# Nanobody variants against a PRD domain-containing protein

The target was a PRD domain-containing protein from Bacillaceae.

Target sequence: MSSLKKRLEILYENKAITHLSKEICESAIDRFIKPDQEESYAMLVTHLAMAITRHERKEAMEGPPEEMMAEIRQSFHLSEAEEKVNWIEAKMPGFPEEEKQFLLMHFVSALNNEKREGLG

Starting nanobody, numbered sequentially along the chain: QVQLQESGGGLVQPGGSLRLSCSASGSRGFLLSMGWYRQALGKQRELVANIDYGGLTIYIDSVKGRFTISRDNAKNMVYLQMNSLKPEDTAVYFCNAEASLLGGGLYEESYWGQGTQVTVSS

Here is the predicted structure of the unmutated complex.
Amino acid sequence: MSSLKKRLEILYENKAITHLSKEICESAIDRFIKPDQEESYAMLVTHLAMAITRHERKEAMEGPPEEMMAEIRQSFHLSEAEEKVNWIEAKMPGFPEEEKQFLLMHFVSALNNEKREGLG
Amino acid sequence: QVQLQESGGGLVQPGGSLRLSCSASGSRGFLLSMGWYRQALGKQRELVANIDYGGLTIYIDSVKGRFTISRDNAKNMVYLQMNSLKPEDTAVYFCNAEASLLGGGLYEESYWGQGTQVTVSS
């Protein structure tokens, strides 16, 4: 079993996330994350699970500060991150813009970590 | 680098209350989430509560309704209000933070405090 899927199972068993959140996150793992990249994506998967759960509970939040958004917009990973966020949004109608912005940050960060591990 | 310092632990009787605090200091990180883990003697460290930047809270079942996590983003502080304490809450409590390091392409890292002892004993 994937270490990321094990993490999701623990969160679900502790009722920290919903079943739907676990299912969507498992689908994202299968689609985007190779087994040798799982460590680079641990923070992303946890935050994705929390964001989906927050959306299901209709809990609003503020988006990232402008300094963070500026760095996201300048990232050469932006286009790839946007594609992944769009795929997730398609599974979650009405997903808030503030949550999408944080997901963009997390995907950019994960792609950066993936690159650094590849260089090492 | 982010450095975390816990305070507020101590010895209390069952049914008592404690408030743990954790301050984050240091580097150019944006704190994405802060939380509390605990480790009882001879056991693995376990999540207690987490709060993200937007205020979403997560609690394990055994503390729901008794513990409340909160954060002050302006001061980079996280708090854990612990009410109706039970002997099974006895553990070292560790502050945890996940940060995005600005200026480097939004690199994310996880940081841990040194821990503070909470003892619930009659």
């Amino acid at each position: 079993m994937s270490s990321l899927k094990k993490r999701l199972e623990i969160l679900y068993e502790n009722k920290a996330i919903t079943h739907l959140s676990k299912e969507i996150c498992e689908s994202a793992i299968d689609r985007f994350i190779k087994p040798d990249q799982e460590e680079s994506y641990a923070m992303l998967v946890t935050h994705l699970a929390m964001a989906i759960t927050r959306h299901e509970r209709k809990e609003a939040m503020e988006g990232p500060p402008e300094e963070m958004m500026a760095e996201i917009r300048q990232s050469f990973h932006l286009s790839e991150a946007e594609e992944k966020v769009n795929w997730i949004e398609a599974k979650m109608p009405g997903f808030p813009e503030e949550e999408k912005q944080f997901l963009l940050m997390h995907f950019v960060s994960a792609l950066n970590n993936e690159k650094r591990e590849g260089l090492g | 680098q982010v450095q975390l310092q816990e305070s507020g632990g101590g010895l209390v009787q069952p049914g008592g209350s404690l408030r743990l605090s954790c301050s984050a200091s240091g580097s150019r990180g944006f704190l994405l989430s802060m939380g509390w883990y605990r480790q009882a003697l001879g056991k693995q460290r376990e999540l207690v509560a987490n709060i993200d930047y937007g205020g979403l809270t997560i609690y394990i079942d055994s503390v729901k309704g008794r513990f409340t996590i909160s954060r002050d983003n302006a001061k980079n502080m996280v708090y854990l209000q612990m009410n109706s304490l039970k002997p099974e809450d006895t553990a070292v409590y560790f502050c945890n933070a996940e940060a995005s390091l600005l200026g480097g392409g939004l690199y994310e890292e996880s940081y841990w405090g040194q821990g503070t002892q909470v003892t619930v004993s009659s």

Every structure and every judgment about binding below came from computation, not from experiment.

## 1. Positions 32 and 98

With threonine in place of Leu32 in CDR1 and proline in place of Glu98 in CDR3, the variant ranked far lower than the starting design, which remained the reference. No reliable binding pose emerged. Leu32 had rested against target Met105 and His106, while Glu98 had touched target Met43 and hydrogen-bonded to His47. Threonine offers less nonpolar surface and proline cannot make that side-chain bond, so either could have been responsible.

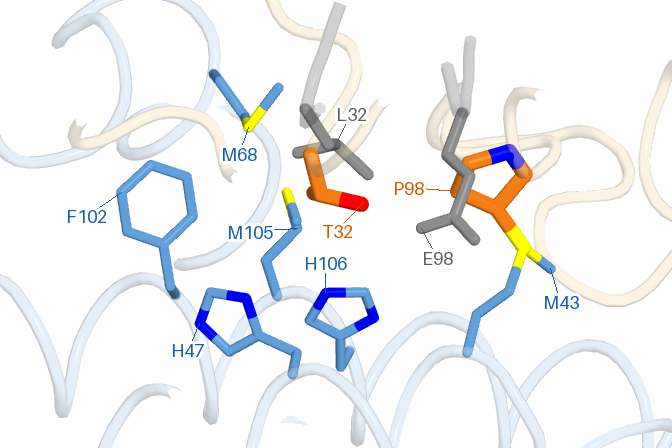
Thr32 and Pro98 near target Met43, His47, Met105 and His106, with old side chains in gray, new ones in orange and target residues in blue. Here and below, any dashes link polar atoms that lie close in one sampled model; the description keeps to bonds found in a majority of the models.

## 2. Position 100

Methionine in place of Ser100 in CDR3 left the ranking essentially unchanged, and the reference was kept. Serine had only grazed target Met68, Met105 and Ser109, whereas the longer methionine packed against all three. The fuller contact brought no clear gain.

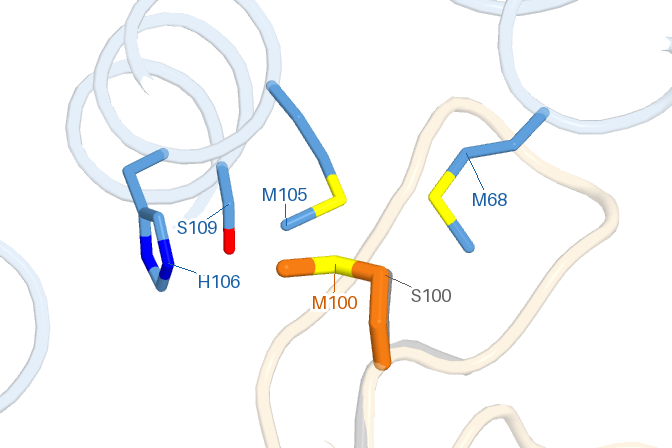
Methionine in place of Ser100, with target Met68, Met105 and Ser109.

## 3. Positions 32 and 56

Valine in place of Leu32, together with glutamine in place of Leu56 in CDR2, was disfavored by the calculation and dropped. The complex could not be modelled with confidence. Valine shortened the side chain that had met target Met105 and His106, and glutamine put a polar amide where leucine had covered target Met50 and Arg54. Their effects could not be separated here.

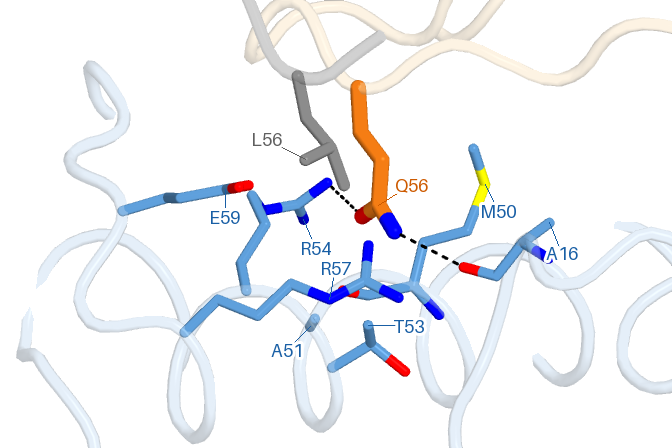
Glutamine in place of Leu56, with target Met50, Thr53 and Arg54.

## 4. Positions 98 and 100

A variant with phenylalanine in place of Glu98 and leucine in place of Ser100 ranked lower, so the reference stood. Phe98 still lay against target Met43 but could not keep the hydrogen bond to His47. Leu100 packed against target Met68 and Met105. Since a larger nonpolar residue at 100 had been tolerated in variant 2, the missing bond was the likelier cost.

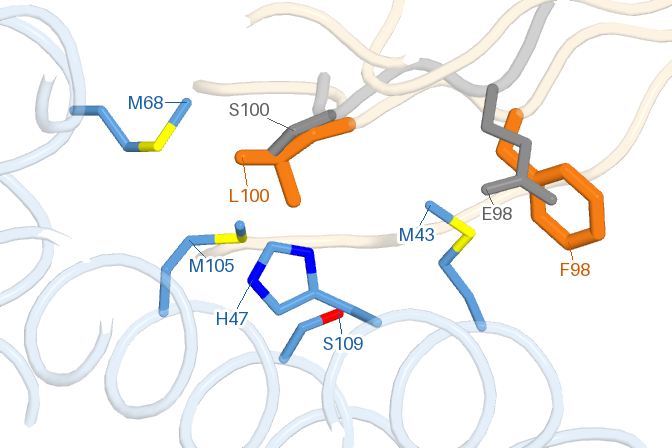
Phe98 and Leu100, with target Met43, His47, Met68 and Met105.

## 5. Positions 32 and 103

Valine in place of Leu32 and methionine in place of Gly103 in CDR3 ranked about level with the reference and were not adopted. Val32 kept contact with target His106 but exchanged Met105 for His47. Met103 lost glycine's backbone hydrogen bond to target Glu71 and merely brushed Arg116. Valine was thus tolerable in this pairing, which cast suspicion on Gln56 in variant 3.

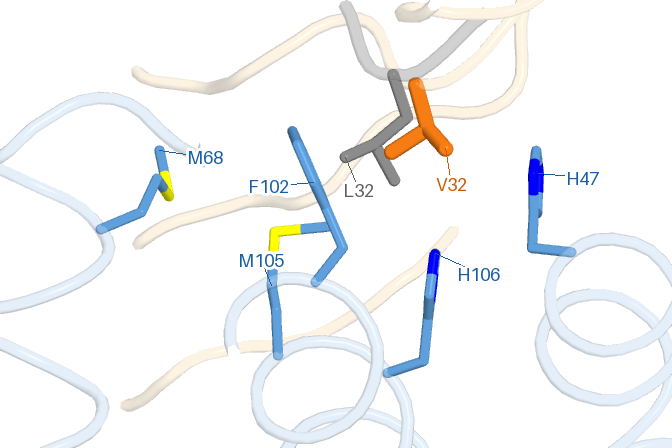
Valine in place of Leu32, with target His47, Met105 and His106.

## 6. Positions 30, 54, 106 and 107

This variant had methionine in place of Phe30 in CDR1, tyrosine in place of Gly54 in CDR2, and, in CDR3, tryptophan in place of Leu106 and glutamate in place of Tyr107. It was strongly disfavored by the calculation and discarded, with no dependable pose. Phe30 had covered target Pro65 and Met68, Gly54 had skimmed Met61, Leu106 had nestled against Glu71, Ile72 and Val108, and Tyr107 had leaned on Arg116. Extra bulk at 54 or 106 may have crowded the interface, but no single substitution could be blamed.

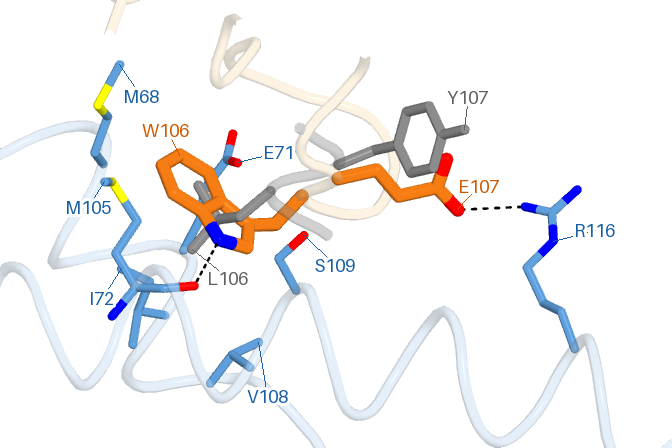
Trp106 and Glu107, with target Glu71, Ile72, Val108 and Arg116.

## 7. Position 56

Asparagine in place of Leu56 ranked lower, leaving the reference as it was. It still touched target Arg54 but no longer Met50, and binder Gly105 lost its backbone hydrogen bond to target Asn112. This isolated substitution suggested that the methionine on the target helix was better covered by a nonpolar side chain than by an amide.

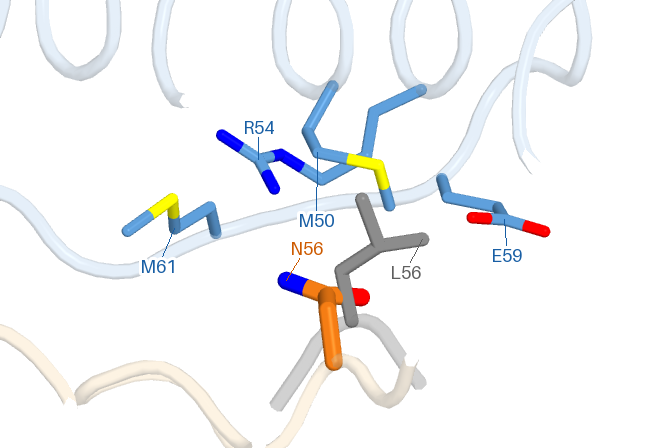
Asparagine in place of Leu56, with target Met50 and Arg54.

## 8. Position 107

Isoleucine in place of Tyr107 was favored by the calculation, and the variant became the reference. Both side chains packed against target Arg116, so an aromatic ring appeared unnecessary there. Binder Gly104 gained a backbone hydrogen bond to target Glu71, while Leu106 lost contact with target Val108. The branched residue may have helped by reseating the loop.

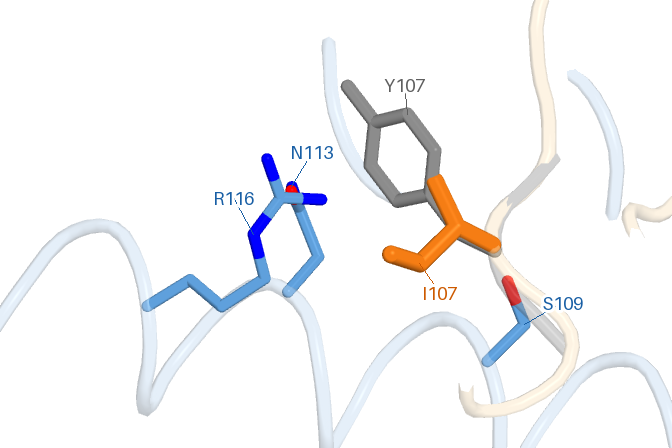
Isoleucine in place of Tyr107, with target Ser109, Asn113 and Arg116.

## 9. Positions 56 and 57

With arginine in place of Leu56 and serine in place of Thr57 in CDR2, the design ranked below the new reference and was set aside. Arg56 hydrogen-bonded to the backbone of target Ala60 but gave up leucine's contact with Met50, as did binder Asp52. Ser57 lost threonine's faint touch on target Ala16. Uncovering Met50 again seemed costly, and a positive charge near target Arg54 may have added to the penalty.

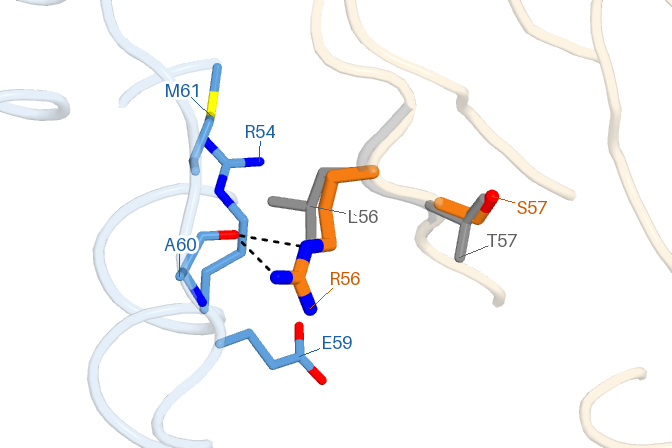
Arg56 and Ser57 near target Arg54, Ala60 and Met61, with the old binder laid onto the new pose.

## 10. Positions 30, 99, 100 and 108

Tyrosine in place of Phe30 was combined with three CDR3 substitutions: phenylalanine in place of Ala99, methionine in place of Ser100 and aspartate in place of Glu108. The combination ranked higher and took over as the reference.

Tyr30 preserved the ring's contacts with target Pro65, Met68 and Phe102, and Phe99 made no consistent target contact. Met100 extended serine's contact with target Met105 to include Met68 and Ser109. The shorter Asp108 drew back from target Met43 and Ser109 and lost the hydrogen bond to His106. Binder Tyr53 in CDR2 now bonded to that histidine and packed against target His47. This exchange of partners may have helped, though no substitution was isolated.

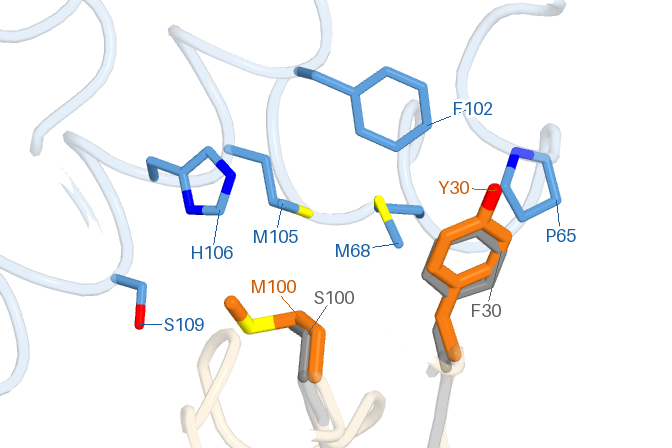
Tyr30 and Met100, with target Pro65, Met68, Phe102, Met105 and Ser109.

## 11. Position 32

Asparagine in place of Leu32 ranked far lower and was not retained. No trustworthy pose was found once this smaller, polar residue replaced the leucine lying against target Met105 and His106. Given that valine had been tolerated in variant 5, nonpolar character probably mattered more here than exact length.

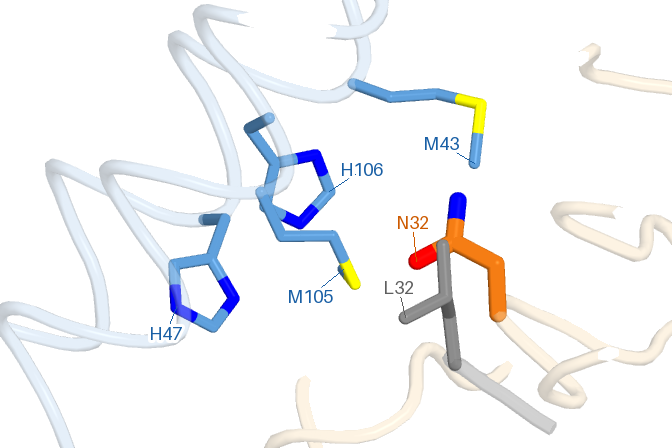
Asparagine in place of Leu32, with target His47, Met105 and His106.

## 12. Positions 30 and 108

Phenylalanine in place of Tyr30 and glutamate in place of Asp108, both returns to the starting residues, were disfavored by the calculation. The reference held. Phe30 met the same target residues as tyrosine, and Glu108 packed against target Met43. However, binder Tyr53 lost its hydrogen bond to target His106, Leu56 left target Thr53, and framework Lys64 lost a bond to the backbone of target Asn14. At least one of Tyr30 and Asp108 therefore seemed useful, perhaps by supporting the Tyr53 bond.

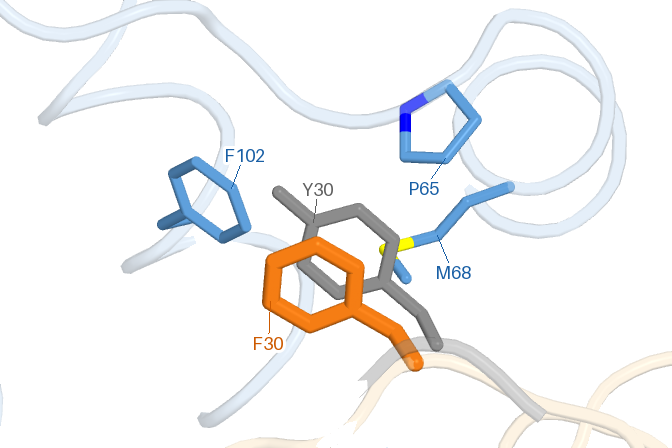
Phenylalanine in place of Tyr30, with target Pro65, Met68 and Phe102.

## 13. Positions 31 and 55

The calculation favored proline in place of Leu31 in CDR1 with asparagine in place of Gly55 in CDR2, and both were carried forward. Neither position made lasting contact with the target before or after. Binder Leu56 gained contact with target Arg54, while Met100 lost contact with target Met68. These shifts did not explain the gain, although proline may have stiffened CDR1.

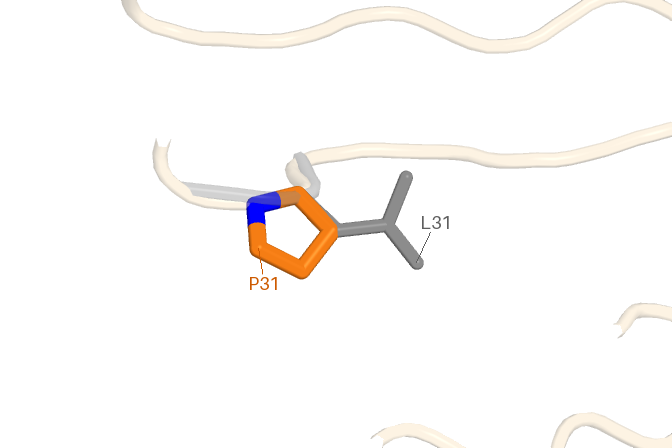
Proline in place of Leu31, with no target residue close enough to be drawn.

## 14. Positions 53 and 103

Phenylalanine in place of Tyr53 and tyrosine in place of Gly103 ranked much lower, and neither was kept. Lacking the hydroxyl, Phe53 lost the hydrogen bond to target His106, along with packing against His47 and Met61, and retained only Phe102. Tyr103 made no stable target contact. The backbone bonds from binder positions 103 and 104 to target Glu71 disappeared, as did the bond from Glu98 to target His47. Both substitutions plausibly contributed, although losing the bond at 103 had been tolerated in variant 5.

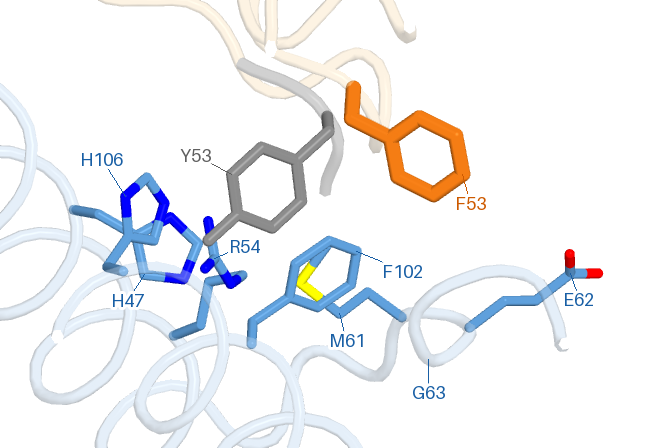
Phenylalanine in place of Tyr53, with target His47, Met61, Phe102 and His106.

## 15. Positions 56 and 110

Isoleucine in place of Leu56, paired with leucine in place of Ser110 in CDR3, ranked higher and became the reference. Ile56 kept contact with target Met50, Thr53 and Arg54 and also reached Ala16. Leu110 lightly touched target Met43, where serine had made no regular contact. Binder Leu32 also gained packing against target His106. Broader nonpolar coverage was a reasonable explanation, but the credit could not be divided.

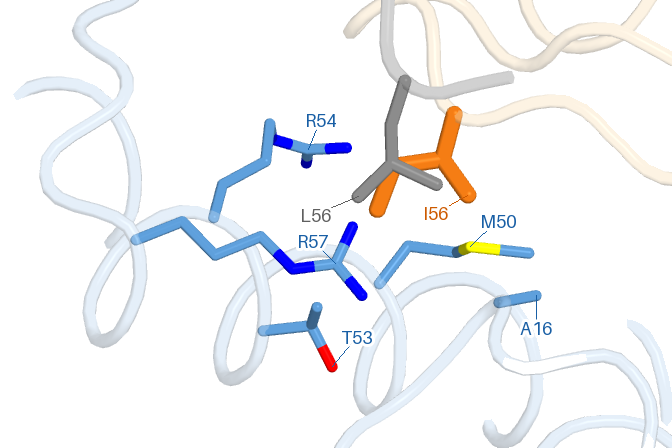
Isoleucine in place of Leu56, with target Ala16, Met50, Thr53 and Arg54.

## Best design and target preferences

Variant 15 was the best overall, ranking far higher than the start with a confidently predicted interface. It carried Tyr30, Pro31, Asn55, Ile56, Phe99, Met100, Ile107, Asp108 and Leu110.

Final sequence: QVQLQESGGGLVQPGGSLRLSCSASGSRGYPLSMGWYRQALGKQRELVANIDYGNITIYIDSVKGRFTISRDNAKNMVYLQMNSLKPEDTAVYFCNAEFMLLGGGLIDELYWGQGTQVTVSS

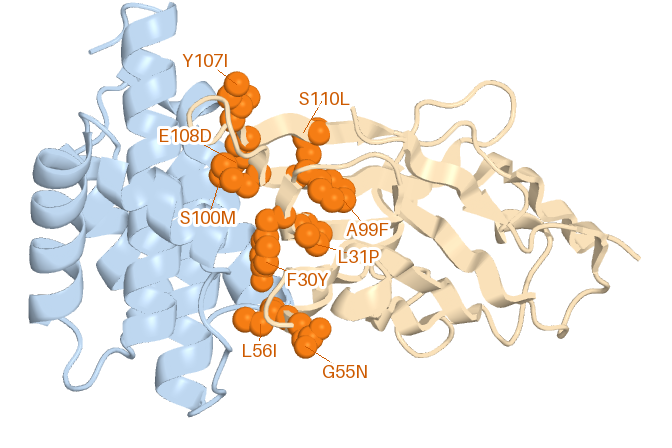
The final complex, with the target in pale blue, the binder in pale orange and side chains that differ from the start as orange spheres.

The predictions favored aliphatic side chains at two binder positions: leucine at 32 against target Met105 and His106, and isoleucine or leucine at 56 over target Met50. Nearby, binder Ile58 also covered Met50 and Asp52 formed a salt bridge with target Arg54, though neither was varied. The best models placed an aromatic ring at 30 against target Pro65, Met68 and Phe102. They also gave each of two target histidines a hydrogen-bonding partner, Tyr53 for His106 and Glu98 for His47.

In CDR3, the favored arrangement had glycines 103 to 105 offering their backbones to target Glu71, with Leu106 against target Ile72, Met105 and Val108. Isoleucine was preferred to tyrosine at 107, whereas methionine at 100 added contact without helping on its own.

The calculations argued most directly against polar or charged residues at 32 and 56. Variants that removed the hydrogen-bonding group at 53 or 98, or put large aromatics at 54, 103 or 106, were also disfavored, although those substitutions were only tried alongside others.